# Improving a nanobody against holo-[acyl-carrier-protein] synthase, one variant at a time

The target was holo-[acyl-carrier-protein] synthase from an Actinomycetes bacterium, an enzyme that attaches the phosphopantetheine arm to acyl carrier protein. The binder was a nanobody of 125 residues. Every structure and every binding outcome described here was computed, and none was measured.

Target sequence: MSQLPGVGIDLLEISRLEVALKRRPGLKLRLFDPGEIEFCERSRRPARQLATRFCAKEATIKALGLRSANMRDIVVCGGGMEPPRILLKGHAARVARDNGVSVSISLTHERGMAAAVAVTTRP

Starting nanobody sequence: QVQLQESGGGLVQPGGSLRLSCAASGLVDSILAMGWFRQAPGKEREFVAMIRLITGSTDYADSVKGRFTISRDNGKNTVYLQMDSLKPEDTAVYYCAAAEESPFRGREPDEYDSWGQGTQVTVSS

Here is the predicted structure of the unmutated complex.
């Protein structure tokens, strides 16, 4: 039985995501659930919110040791009045279930950078 | 789906250079990473280099670090592999690969969804 890495971190220059989303019109919906987009676009600065969620998805992939993941299968919920949390779908959800874990995250941004950490936890 | 076309292979002397290109077409907006793998006769396909298309971050096999450079065309869905200081050990068929899901490390063939047909690189005197 394989062991999970248990922790993942990701760091991203916000402008890189911003440029990529502008250049590739279909990319936003490939990376983000419609609910994530709606939440982030209420902000005056949606790019910062989208970038932290991108980092959270990448950190989650690392924490679960997934060889690859559909970014839509890792959904960031909350982050307004509530702490942000992860909803897993598809293969990511199966890996978490098979290992008896859930994923906890923390998000931040500063000076044009976004970051996230993901940690597996047991109920 | 995504189609990949490699070009730029050929015969070169040791110490020489080649530049491989891989053009992606089809549903290219879904591609998150692209990479190069190679396969010598009788051997398994091995990782050479990869690039994450959103961030631009790259990774290389130890055997090619400092000699090979992966890059991309910002305005097109084309990646390049600049191969300098070529050695006989670099002789192989080089394959371009694309991932529509985010790969963990991007070093394993099963992390990639689409593959080109390959281009031959031969380093011989």
């Amino acid at each position: 039985m394989s062991q999970l890495p248990g922790v993942g971190i990701d760091l991203l220059e916000i402008s890189r995501l911003e440029v990529a989303l502008k250049r590739r019109p279909g990319l936003k919906l490939r990376l983000f659930d419609p609910g994530e987009i709606e939440f982030c676009e209420r902000s005056r600065r949606p790019a910062r919110q989208l970038a932290t969620r991108f980092c959270a998805k990448e950190a989650t992939i690392k924490a679960l040791g997934l060889r690859s993941a559909n970014m839509r299968d890792i959904v960031v919920c909350g982050g307004g009045m509530e702490p942000p949390r992860i909803l897993l779908k598809g293969h990511a959800a199966r890996v978490a279930r098979d290992n008896g874990v859930s994923v906890s995250i923390s998000l931040t941004h500063e000076r044009g950078m976004a970051a996230a950490v993901a940690v597996t936890t047991r109920p | 789906q995504v189609q990949l076309q490699e070009s730029g292979g050929g015969l070169v002397q040791p110490g020489g250079s080649l530049r491989l290109s891989c053009a992606a077409s089809g549903l290219v907006d879904s591609i998150l990473a692209m990479g190069w793998f190679r396969q010598a006769p009788g051997k398994e396909r091995e990782f050479v280099a990869m690039i994450r298309l959103i961030t631009g971050s790259t990774d290389y096999a130890d055997s090619v670090k400092g000699r090979f450079t992966i890059s991309r065309d910002n305005g097109k869905n084309t990646v390049y592999l600049q191969m300098d200081s070529l050695k006989p050990e670099d002789t192989a068929v080089y394959y371009c690969a694309a991932a529509e899901e985010s790969p963990f490390r991007g070093r394993e063939p099963d992390e990639y969804d689409s593959w080109g047909q390959g281009t031959q690189v031969t380093v011989s005197s």

Both chains are numbered sequentially, so binder positions do not follow an antibody numbering scheme.

The starting design sat on a site made of target helices and a neighboring loop. CDR1 lay by a cluster of arginines, with backbone hydrogen bonds from V28, D29 and I31 to target R24. In CDR2, I54 filled a greasy patch formed by target L17, A20, L27, L31 and F54. CDR3 covered the far side: S102 hydrogen-bonded to target E58, F104 lay against target K62, L66 and R67, and D110 formed a salt bridge with target R67. Each variant below was built on the best design so far, which at the outset was this one.

## 1. L to R at position 32

Introduced into the starting design, L to R at position 32 was predicted to produce a loss in binding to the target, so it was not kept. L32, in CDR1, had rested against target L31. With arginine there, the model gave no reliable placement for the side chain. A likely reason is that a charged group replaced a greasy one beside a leucine, in a region already rich in target arginines.

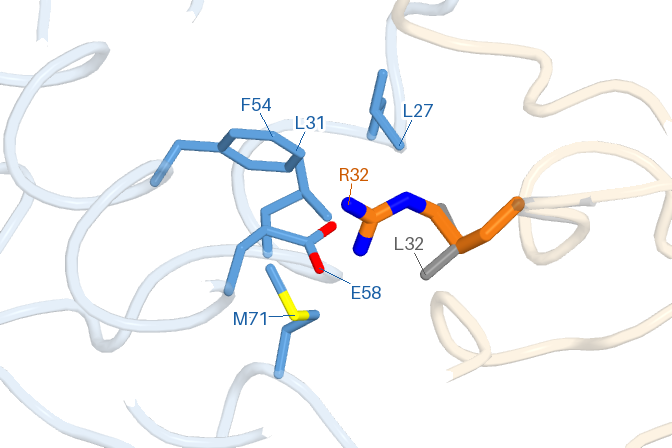
L to R at position 32, laid onto the earlier design's pose, with the old side chain gray, the new one orange and target residues L27, L31, F54, E58 and M71 blue. In every panel, a dashed line is a polar contact in that particular model; only those that persist from model to model count as bonds in the text.

## 2. P to E at position 103

With P to E at position 103 in place, the binder was predicted to bind the target worse, and the starting design remained the best. P103, in CDR3, had made only glancing contact with target R67 and S68. The glutamate could not be placed with confidence. An acidic residue near R67 might have been expected to help, and the contacts do not explain why it did not.

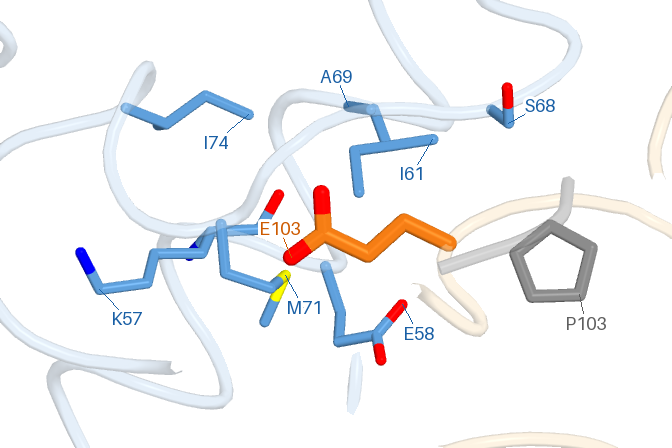
P to E at position 103, laid onto the earlier design's pose, with target residues K57, E58, I61, S68, A69, M71 and I74.

## 3. S to D at position 30

The predictions suggested that S to D at position 30 may render the binder about equally potent at binding the target, so it was not carried forward. S30, in CDR1, had touched target R30. Aspartate kept that contact and added a salt bridge with the same arginine, while F104 picked up a contact with target G65. The new charge pair may have been too exposed to water to add much.

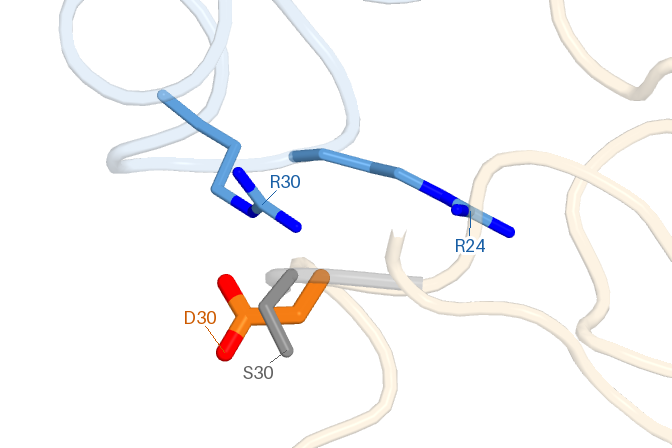
S to D at position 30, with target residues R24 and R30.

## 4. I to W at position 31

Introduced into the best design so far, still the starting one, I to W at position 31 was predicted to produce a loss in binding to the target and was set aside. I31, in CDR1, had contributed a backbone hydrogen bond to target R24. The model did not settle on a dependable position for the tryptophan. Its much larger side chain may have been hard to fit without disturbing the loop.

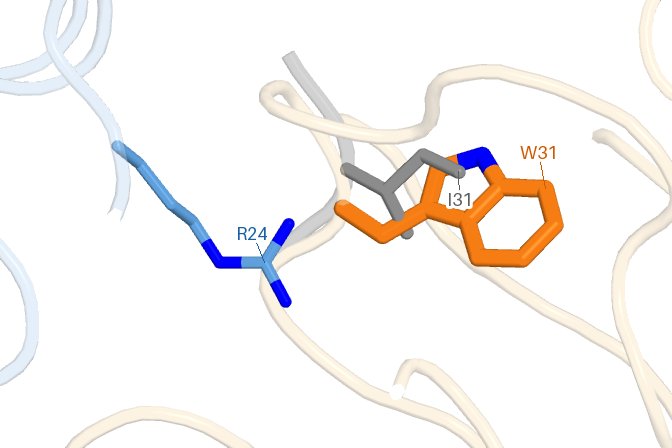
I to W at position 31, with target residue R24.

## 5. I to V at position 31

With I to V at position 31 in place, the binder was predicted to bind the target about the same, and the starting design stayed in front. The backbone hydrogen bond to target R24 was unchanged. Valine is only slightly smaller than isoleucine and just as greasy, which probably left the loop much as it was.

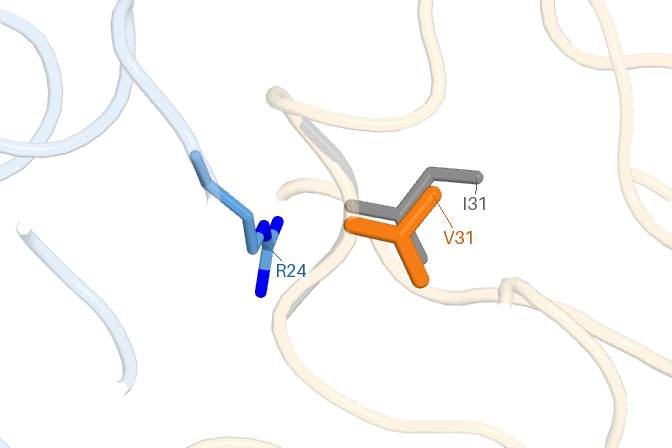
I to V at position 31, with target residue R24.

## 6. I to L at position 31

I to L at position 31 may likewise render the binder about equally potent at binding the target, according to the predictions, and it was not adopted. L31 kept the backbone hydrogen bond to target R24. Elsewhere, V28 lost its own backbone hydrogen bond to R24, while T55 gained a contact with target L12. Leucine is close to isoleucine in size and character, which fits the small effect.

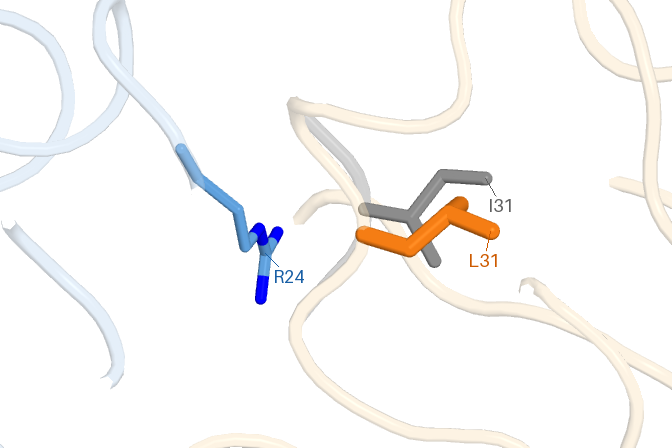
I to L at position 31, with target residue R24.

## 7. S to G at position 102

Introduced into the starting design, S to G at position 102 was predicted to produce a loss in binding to the target, and it was dropped. S102, in CDR3, had been well engaged: it hydrogen-bonded to target E58, paired backbone to backbone with target A69 and touched target M71. Glycine has no side chain to offer E58 or M71, and its position could not be modelled reliably. Losing the serine's polar group is a plausible cause.

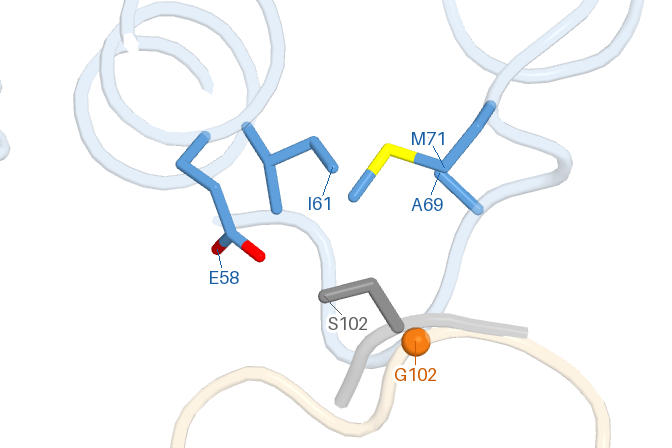
S to G at position 102, with target residues E58, I61, A69 and M71.

## 8. S to R at position 57 and F to G at position 104

With S to R at position 57 and F to G at position 104 both in place, the binder was predicted to bind the target better, and this pair became the new best design. S57, in CDR2, had made no steady contact. R57 formed a salt bridge with target D10 and a hydrogen bond to the backbone of target L11, although it also sat near the like-charged target K62. In CDR3, G104 gave up the phenylalanine's contacts with K62, L66 and R67 but kept the backbone pairing with R67.

Other contacts shifted too, including a new salt bridge between binder R52 and target E58. The arginine's attraction to an acidic residue may account for the gain, but the two replacements were never separated.

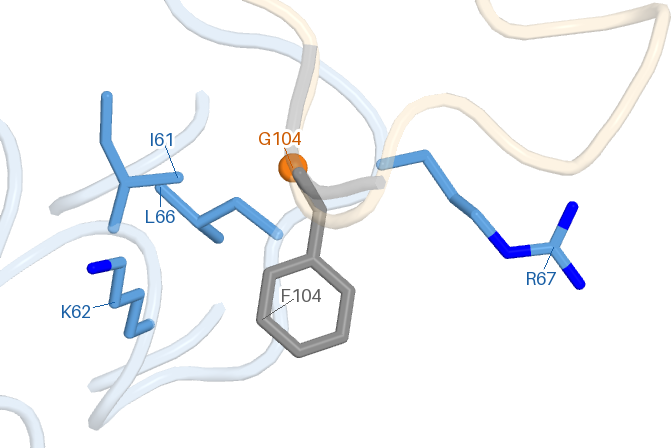
F to G at position 104, with target residues I61, K62, L66 and R67.

## 9. D to E at position 110

In this new background, D to E at position 110 may render the binder about equally potent at binding the target, the predictions indicated, so aspartate stayed. D110, in CDR3, had held a salt bridge with target R67. Glutamate carries the same charge on a longer side chain, yet it was left only grazing R67, and S30 lost its backbone hydrogen bond to target R30. That the outcome barely moved suggests the salt bridge added little here.

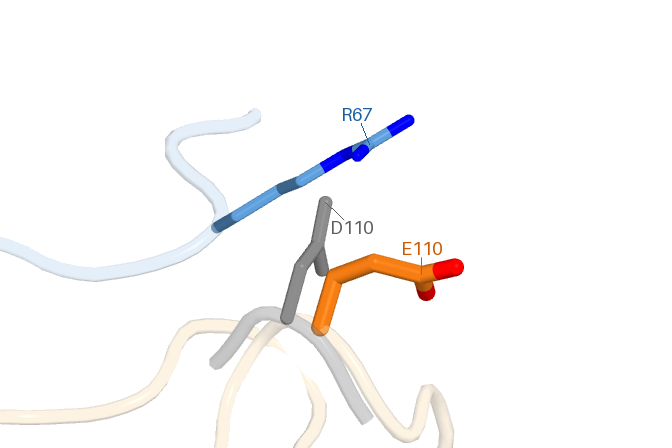
D to E at position 110, with target residue R67.

## 10. E to L at position 101

Introduced into the best design so far, E to L at position 101 was predicted to produce a gain in binding to the target, and it was carried forward. E101, in CDR3, had hydrogen-bonded to target S68 and lain against A69. L101 gave up the hydrogen bond but made contact with S68, A69 and N70 together. A greasy side chain probably suits the surface around the alanine better than a charged one. R57 also no longer sat close to target K62.

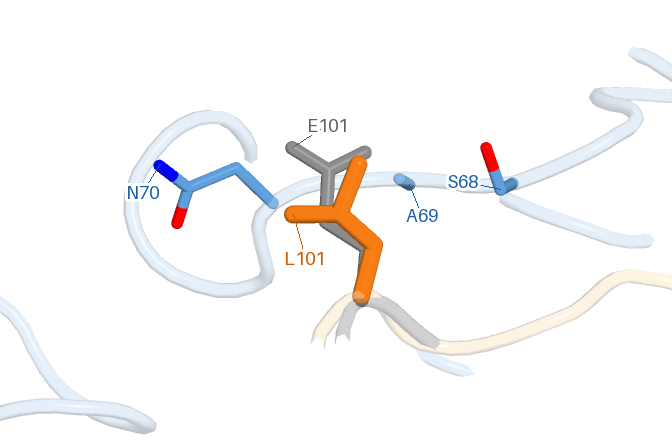
E to L at position 101, with target residues S68, A69 and N70.

## 11. G to F at position 104 and E to Y at position 108

With G to F at position 104 and E to Y at position 108 in place, the binder was predicted to bind the target worse, so both were rejected. The first restored the phenylalanine of the starting design, which regained contact with target K62 and R67 and kept the backbone pairing with R67. The second cost a contact: E108, in CDR3, had lain against R67, whereas Y108 touched nothing steadily. Losing a negative charge near that arginine may have hurt, but the two replacements cannot be told apart.

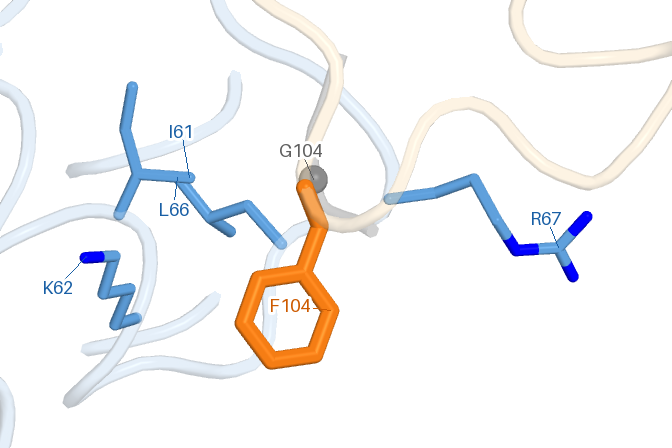
G to F at position 104, with target residues I61, K62, L66 and R67.

## 12. S to Y at position 102

S to Y at position 102 may render the binder far more potent at binding the target than the best design so far, by prediction, and it became the new best. Y102 kept the serine's hydrogen bond to target E58 and its backbone pairing with A69, and spread over F54, E58, I61 and M71. R57 also gained a salt bridge with E58. Some contacts were lost, among them L32 with target L31 and I54 with target L17. The likely advantage is a large aromatic ring that covers greasy residues while its hydroxyl still serves E58.

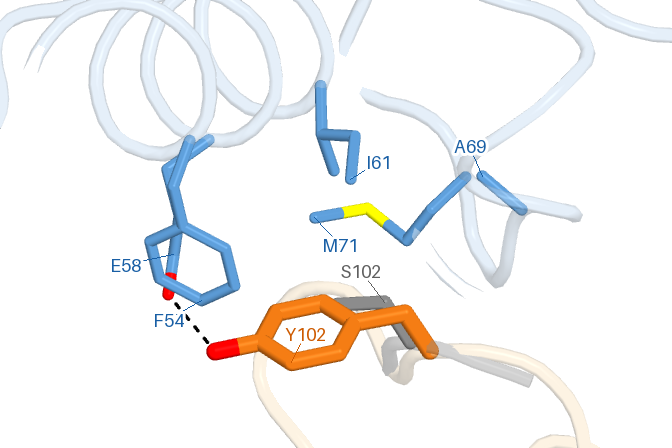
S to Y at position 102, with target residues F54, E58, I61, A69 and M71.

## 13. Y to L at position 102

Introduced into the best design so far, Y to L at position 102 was predicted to produce a large loss in binding to the target, and tyrosine was retained. L102 still touched target E58, I61 and M71 and kept the backbone pairing with A69. It lost the contact with F54 and the hydrogen bond to E58, and R57 lost its salt bridge with E58. Greasiness alone was apparently not enough, since leucine has neither an aromatic ring nor a hydroxyl.

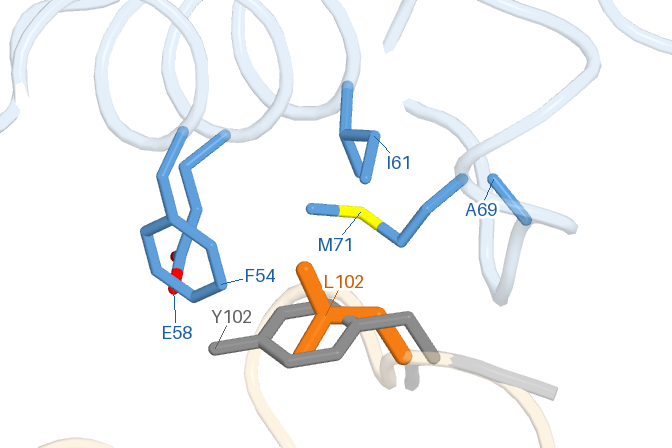
Y to L at position 102, with target residues F54, E58, I61, A69 and M71.

## 14. P to G at position 103

With P to G at position 103 in place, the binder was predicted to bind the target far worse, and proline was kept. G103 made the same kind of slight contact as before, spread over more of the target, and S30 and L32 even gained contacts. The one listed loss was that of neighboring Y102 with target F54. Glycine is far more flexible than proline, so a less orderly loop is a possible cause, though the contacts alone do not account for so large a drop.

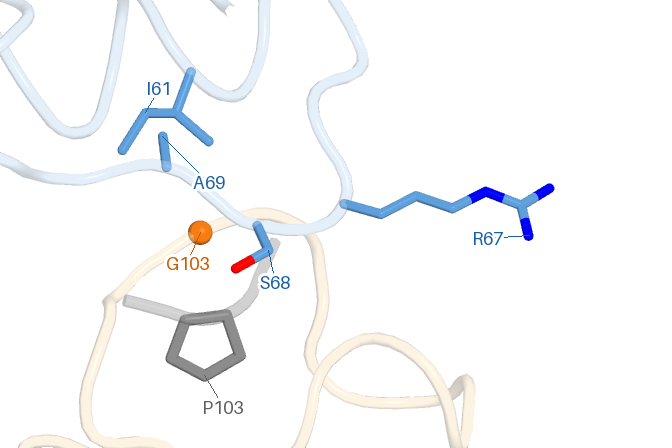
P to G at position 103, with target residues I61, R67, S68 and A69.

## 15. S to N at position 30

S to N at position 30 may render the binder about equally potent at binding the target, the predictions indicated, and it was not taken up. The backbone hydrogen bond to target R30 remained, and the asparagine side chain added contact with the same residue. Asparagine is polar but uncharged, so it probably had little to offer an arginine beyond that touch.

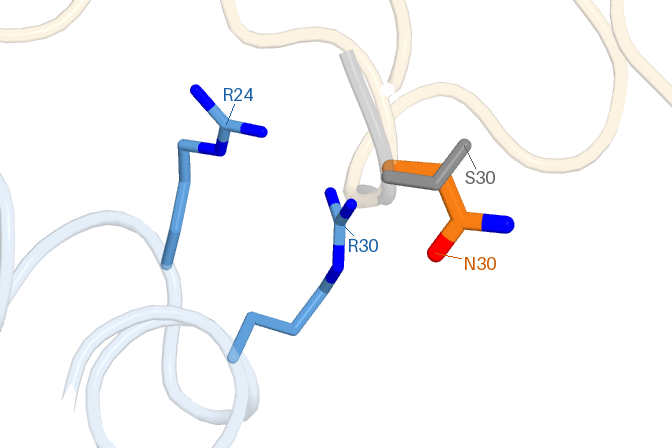
S to N at position 30, with target residues R24 and R30.

## 16. L to M at position 32

Introduced into the best design so far, L to M at position 32 was predicted to produce no real change in binding to the target, so leucine stayed. L32 had by then only brushed target L27 and R30, while M32 lay more fully against R30 and L31. Both side chains are greasy and similar in size, which fits the near-identical result.

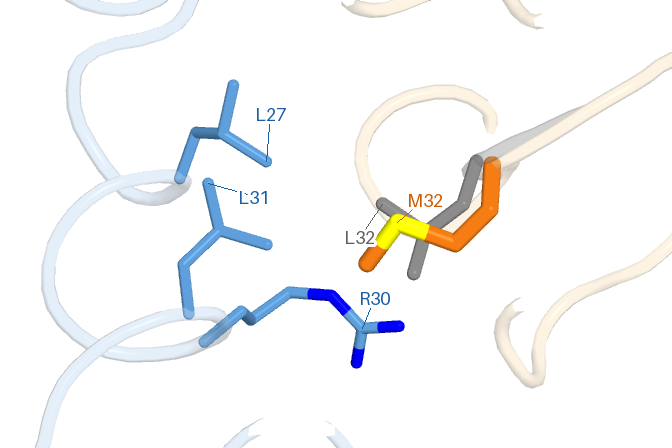
L to M at position 32, with target residues L27, R30 and L31.

## 17. S to L at position 30

With S to L at position 30 in place, the binder was predicted to bind the target about the same, and serine was kept. L30 retained the backbone hydrogen bond to target R30 and added side-chain contact with it. A greasy side chain gains little from a charged neighbor, which may be why the extra contact did not count.

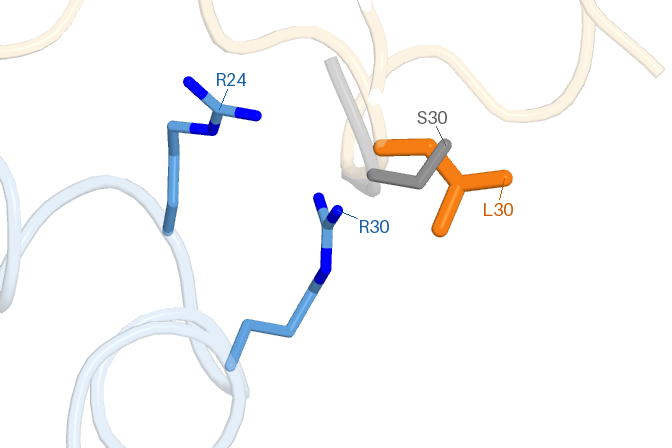
S to L at position 30, with target residues R24 and R30.

## The final design, and what this target wants

The overall best was the design that came out of the twelfth variant, carrying R57, L101, Y102 and G104. It was predicted to bind far better than the starting nanobody.

Final nanobody sequence: QVQLQESGGGLVQPGGSLRLSCAASGLVDSILAMGWFRQAPGKEREFVAMIRLITGRTDYADSVKGRFTISRDNGKNTVYLQMDSLKPEDTAVYYCAAAELYPGRGREPDEYDSWGQGTQVTVSS

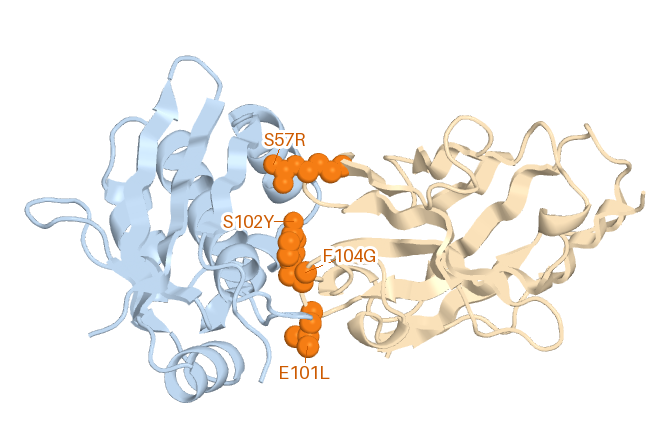
The whole final complex, with the target pale blue, the binder pale orange and the side chains that differ from the start shown as orange spheres.

The predictions favored, above all, a tyrosine at position 102, where the binder meets target F54, E58, I61 and M71. That spot seems to want a large aromatic side chain that can also hydrogen-bond to E58; glycine fell short of serine, and leucine fell far short of tyrosine. Next to it, position 101 favored greasy leucine over glutamate against target S68, A69 and N70. Position 103 was best left as proline, since both glutamate and glycine were predicted to weaken binding.

Arginine at position 57 looked useful for reaching target D10 and E58, and glycine at 104 looked acceptable despite its lost contacts. Both lessons stay tentative, because these replacements arrived together, and phenylalanine at 104 was retested only alongside a change at 108. For the same reason, keeping glutamate at 108 near target R67 is a reasonable precaution and no more.

In CDR1, position 31 accepted isoleucine, valine or leucine but not bulky tryptophan, and position 32 accepted leucine or methionine but not charged arginine. Position 30 tolerated serine, aspartate, asparagine and leucine alike, so added contact with target R30 was not predicted to pay. Nor did the salt bridge from position 110 to target R67 appear decisive. I54, set among target L27, L31 and F54, was never varied, and keeping it greasy is the cautious choice.